Researcher: The site centres on a phenylalanine in a loop of the target, a deoxynucleoside kinase domain-containing protein from an unclassified Prymnesiovirus.

The target sequence is MTTDKQPIIISFEGNIGSGKSSIFKYVEHNCDTIFSNELKICFIPEPKNVILSIVDYYDLSYQMYAYITRIYALNDAIGKNYDIIFTERSMLSDKNVFGKMARKEFASYNIDENIYYKLYTKLYAKFEPYLDNIKFIYIRTTPDACLNRINKMYNKGDYYMLYNIQNYHHFYDVWLNTTDMIEKNAVIIINGNNETNKSLFVENNFYDILMNKIVKFVSK

The starting nanobody is DVQLVESGGGLVQAGGSLRVSCAASGRTFDIAAMGWFRQAPGKEREFVAAIFPVTGNTYYADSVKGRFTISRDSAKNTVYLQMNSLKPEDTAVYYCAAETEPEDDTTEDIKLTHYWGQGTQVTVSS

How do they meet?

Modeller: With both chains numbered sequentially, the target's Leu200 and Phe201 lie against the nanobody's framework and CDR residues. CDR2 reaches the target's Asp208, while CDR1 and CDR3 meet its Lys213 and Lys216. All structures and binding changes here are computed, not measured.

Researcher: Is the first step, Ile110Thr in CDR3, likely to reinforce the interaction?

Modeller: Yes, it is likely reinforced, and this becomes the incumbent, the best design so far. Isoleucine only rests against the target's Lys213. Threonine keeps that contact, adds a hydrogen bond to it and reaches Asn197, so a small polar side chain seems to suit these polar neighbours.

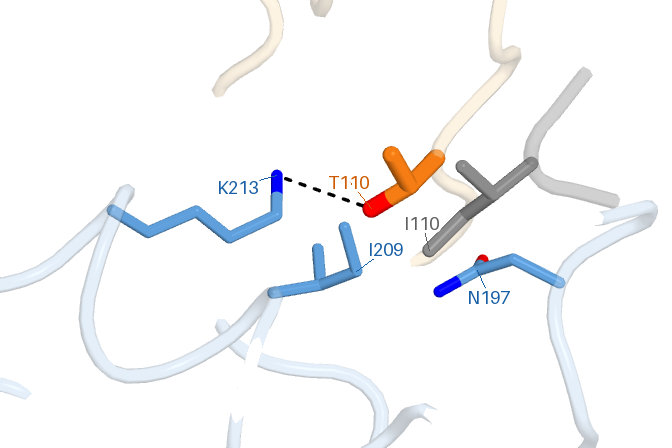
Ile110Thr near the target's Asn197, Ile209 and Lys213, with the old side chain gray, the new one orange and target residues blue. In every panel, a dashed line is a polar contact in that particular model; the text follows the consensus of the predictions, so the two can differ.

Researcher: Do Asn57Tyr, Glu99Asp, Asp109Glu and Leu112Ile together damage the interface?

Modeller: Yes, binding likely suffers. The pose shifts, and CDR2 position 57 trades its hydrogen bond with the target's Asp208 for one with its Asn30. In CDR3, Asp99 keeps the old contacts, Glu109 loses a hydrogen bond to the target's Asn191, and position 112 moves from Asn197 to Lys198 and Ile209. No single substitution can be blamed.

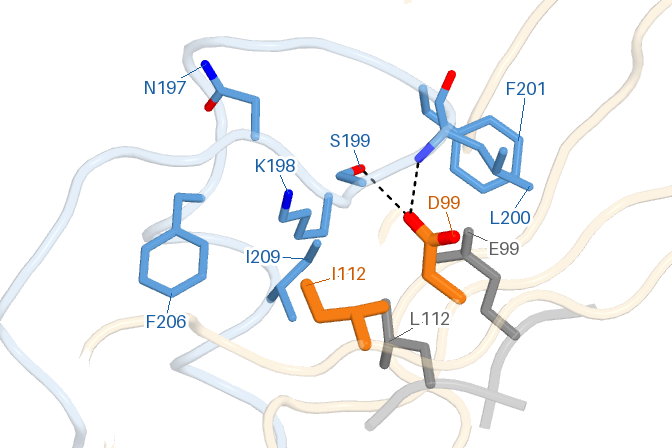
Glu99Asp and Leu112Ile, with the target's Asn197 to Phe201, Phe206 and Ile209.

Researcher: Is Leu112Ser expected to keep, gain or lose binding?

Modeller: It is likely to keep it, and the incumbent stays. Leucine sits against the target's Asn197, whereas serine only grazes Lys198. The binder's Thr110 also loses its hydrogen bond, though new packing by its Glu101 and Pro102 may compensate.

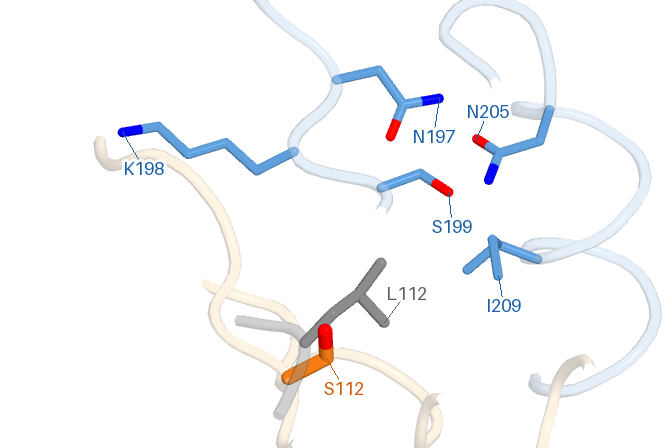
Leu112Ser, with the target's Asn197, Lys198, Ser199, Asn205 and Ile209.

Researcher: Should I expect Phe29Ala in CDR1 to boost binding?

Modeller: No, expect no real change, so it is not kept. The ring lies against the target's Lys216 and alanine makes no lasting contact, which suggests that this packing is dispensable.

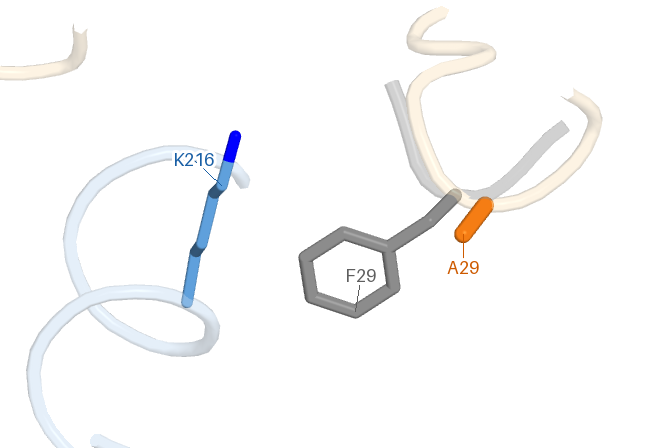
Phe29Ala beside the target's Lys216.

Researcher: Do Phe52Asp, Tyr59Leu, Leu112Ile and His114Leu give the target a stronger partner than the incumbent?

Modeller: No, a far weaker one is predicted, with no reliable pose from which to read new contacts. In the incumbent, CDR2's Phe52 covers the target's Val202, Asn205 and Asp208, and Tyr59 hydrogen-bonds to Asp208. CDR3's Leu112 and His114 meet the target's loop between Asn197 and Leu200. Placing a carboxylate near Asp208 while removing a hydrogen-bond donor could be costly, but neither effect is isolated.

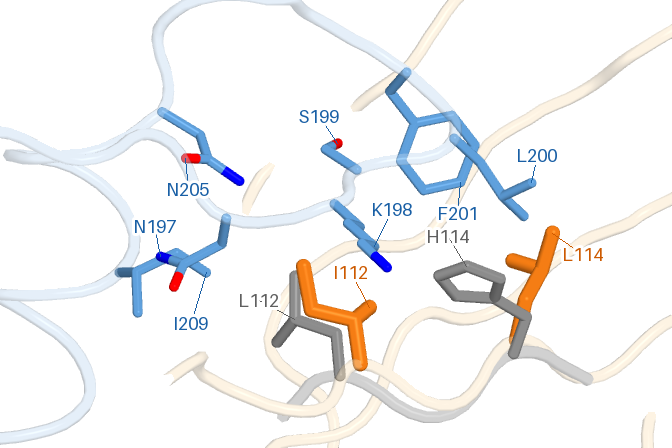
Leu112Ile and His114Leu laid onto the earlier design's pose, with target residues including Asn197, Lys198 and Leu200.

Researcher: Are Phe52Ile, Pro102Lys, Glu103Arg and Leu112Tyr likely to reinforce the interaction?

Modeller: No, it is likely badly undermined, and again the pose is too uncertain to interpret. The binder gives up its ring at 52 and its leucine against the target's Asn197. Positions 102 and 103 have little contact to lose, but positive charges there might be repelled by the target's lysines. The causes cannot be separated.

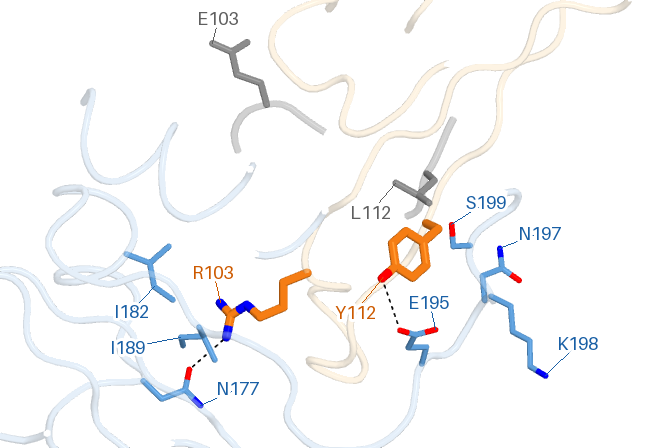
Leu112Tyr and Glu103Arg, with target residues including Ile189, Glu195 and Asn197.

Researcher: Does Glu101Met in CDR3 harm the interface?

Modeller: No, it likely benefits binding and becomes the incumbent. With Thr110 present, the glutamate only skims the target's Ile209, Asn212 and Lys213. Methionine settles against Asn212 and Lys213, and the binder's Pro102 backbone gains a hydrogen bond to the target's Lys216. A flexible nonpolar chain probably fits along the lysine's hydrocarbon stem better than a loosely engaged charge.

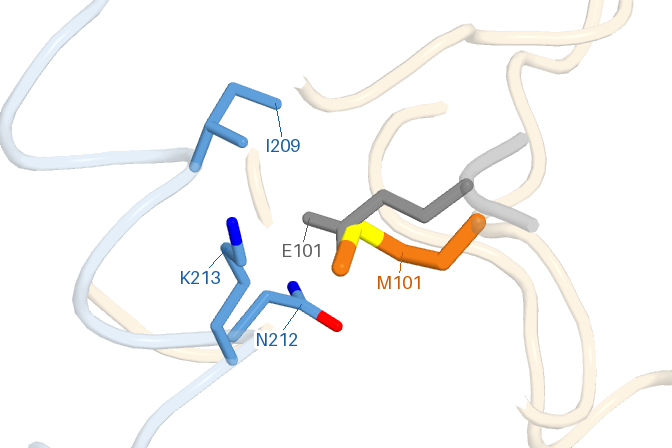
Glu101Met, with the target's Ile209, Asn212 and Lys213.

Researcher: Would Tyr59Trp be expected to keep, gain or lose binding?

Modeller: It is likely to lose binding, so tyrosine stays. Both rings contact the target's Val202, but only tyrosine packs against and hydrogen-bonds to Asp208. The bulkier indole apparently cannot put its donor where the hydroxyl sits.

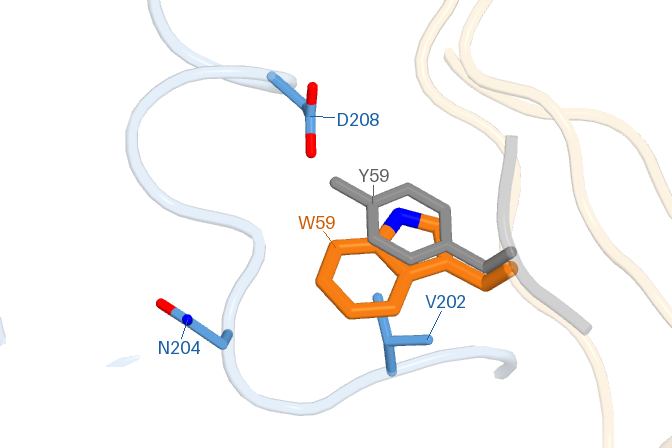
Tyr59Trp, with the target's Val202, Asn204 and Asp208.

Researcher: Should I expect a boost from Asp30Asn, Phe52Tyr, Asn57Thr and Thr110Asp?

Modeller: No, expect a steep decline. The binder's salt bridge from position 30 to the target's Lys216 becomes a hydrogen bond. Tyr52 keeps its packing and bonds to the target's Ser199, and Thr57 still bonds to Asp208. Asp110 forms a salt bridge with the target's Lys213 but leaves Ile209, and the binder's Pro102 and Asp109 lose hydrogen bonds. These exchanges do not clearly explain so large a drop.

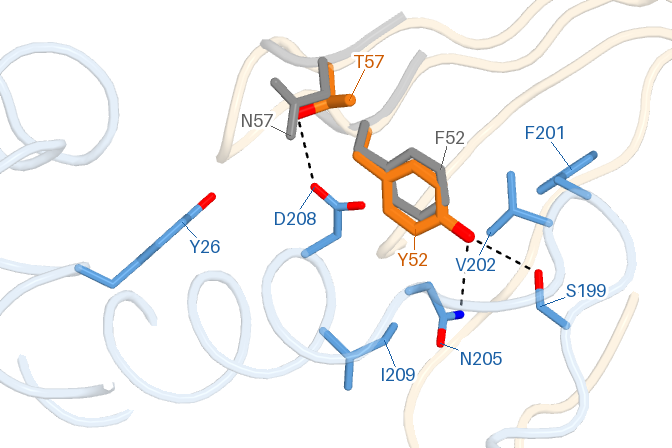
Phe52Tyr and Asn57Thr, with target residues including Ser199, Val202, Asn205 and Asp208.

Researcher: Does Ala32Val in CDR1 make a stronger partner?

Modeller: No, an equivalent one is predicted, and the incumbent stands. Alanine brushes the target's Ile209 and Asn212, while valine sits more firmly against Asn212. The binder's Asp109 loses its hydrogen bond to the target's Asn191, perhaps offsetting that.

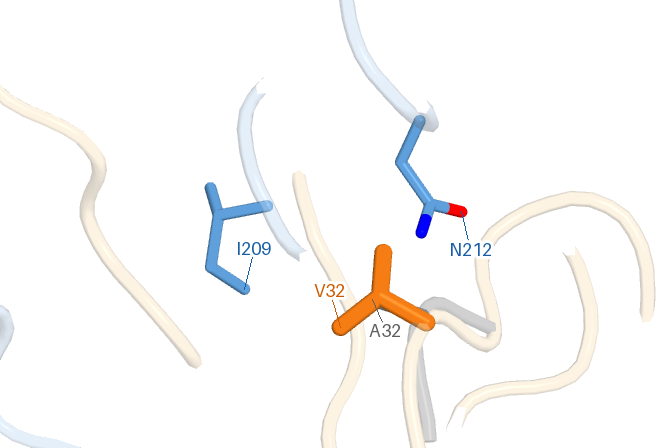
Ala32Val, with the target's Ile209 and Asn212.

Researcher: Is the interaction likely to be reinforced by Phe29Ser, Ala32Val, Phe52Tyr and His114Pro?

Modeller: Yes, it is likely reinforced, and all four enter the incumbent. Tyr52 retains the ring's packing and adds a hydrogen bond to the target's Asn205, while Val32 closes against Ile209 and Asn212. Ser29 and Pro114 keep only faint contact with the target's Lys216 and Leu200, respectively. Valine alone is neutral and tyrosine also appears in a much poorer combination, so the credit belongs to the set.

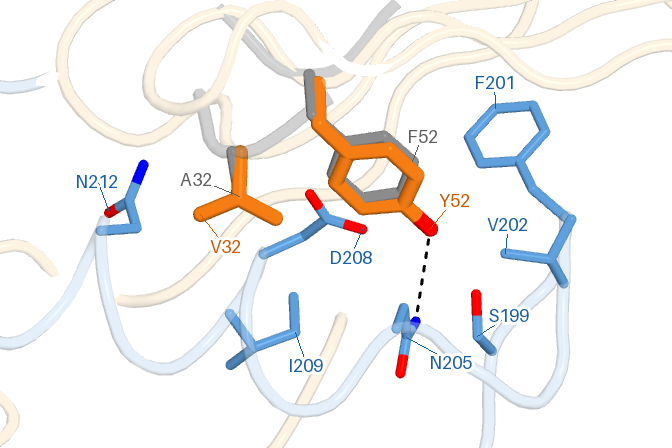
Phe52Tyr and Ala32Val, with target residues including Val202, Asn205, Asp208, Ile209 and Asn212.

Researcher: Does Tyr52His damage the interface?

Modeller: Yes, binding likely suffers severely, so tyrosine stays. Histidine hydrogen-bonds to the target's Asn212 and Asp208 backbone but abandons Val202 and Asn205. The binder's Asn57 and Tyr59 also stop packing against the target's Asp208. The smaller, more polar ring seems unable to fill this space, and its new hydrogen bonds do not make up for that.

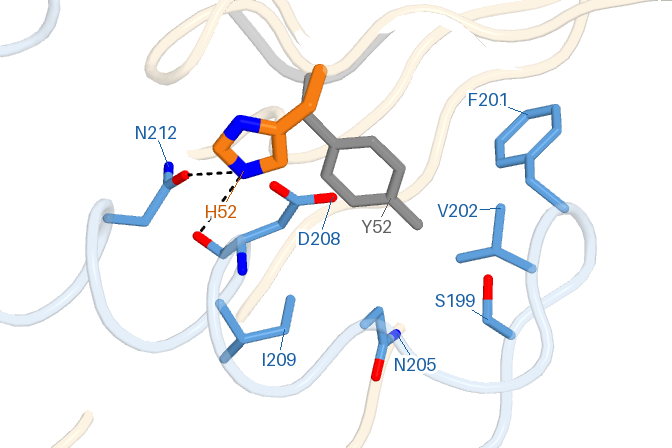
Tyr52His, with target residues including Val202, Asn205, Asp208 and Asn212.

Researcher: Is Gly56Arg in CDR2 expected to keep, gain or lose binding?

Modeller: It is likely to keep it, leaving the incumbent in place. Glycine has no regular contact, and arginine reaches the target's Thr33 without finding a charged partner. That peripheral touch appears to add little.

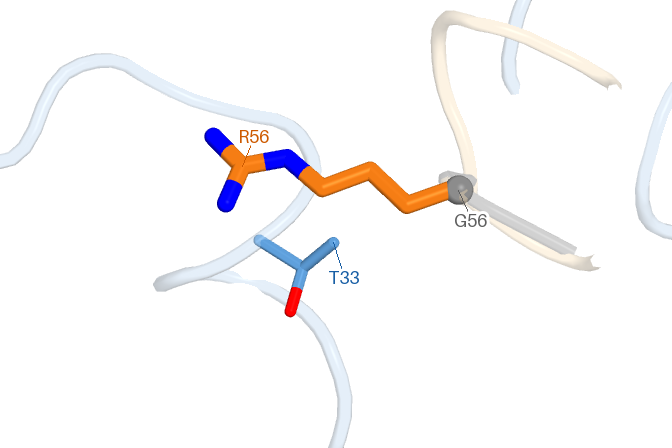
Gly56Arg beside the target's Thr33.

Researcher: Should I expect Thr107Ser in CDR3 to boost binding?

Modeller: No, expect about the same, so it is not adopted. Threonine only grazes the target's Ile189 and Lys213, suggesting that its methyl matters little. Serine's backbone hydrogen-bonds to Lys213, without a predicted benefit.

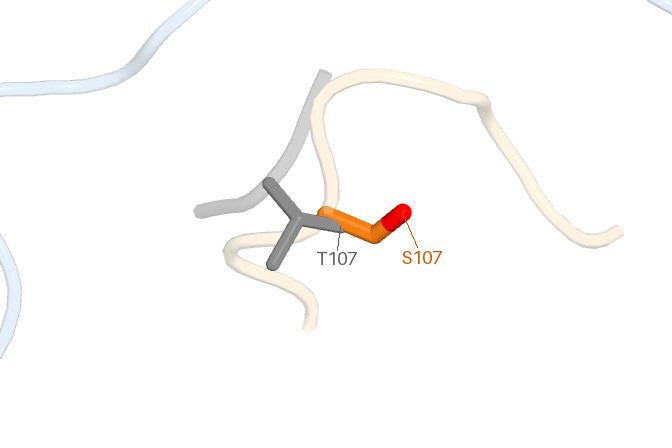
Thr107Ser, with no target residue close enough to be drawn.

Researcher: Which design comes out best overall?

Modeller: The one carrying Phe29Ser, Ala32Val, Phe52Tyr, Glu101Met, Ile110Thr and His114Pro. Its modelled interface is confident, and it is predicted to bind far better than the start.

Its sequence is DVQLVESGGGLVQAGGSLRVSCAASGRTSDIVAMGWFRQAPGKEREFVAAIYPVTGNTYYADSVKGRFTISRDSAKNTVYLQMNSLKPEDTAVYYCAAETMPEDDTTEDTKLTPYWGQGTQVTVSS

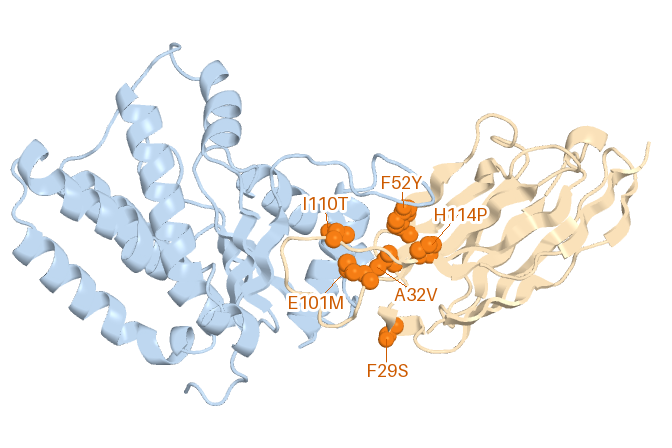
The final complex, target pale blue and binder pale orange, with side chains that differ from the start as orange spheres.

Researcher: What does this target want from a binder?

Modeller: The best model surrounds the target's Leu200 and Phe201 with the binder's Ala33, Phe37, Phe47, Ala50, Ala97 and Trp116, while Glu99 hydrogen-bonds to that loop. None of these is varied alone, so their individual importance is inferred.

The predictions favor a large aromatic at binder position 52, over the target's Val202 and Asn205, and hydrogen-bond donors around its Asp208, supplied by the binder's Thr55, Asn57 and Tyr59. Beside the target's Lys213, they favor methionine at 101 and threonine at 110. Binder positions 29, 32, 56, 107 and 112 tolerate the single substitutions tried. The predictions argue against histidine at 52 and tryptophan at 59, and against counting on a new hydrogen bond or salt bridge when it comes with lost packing.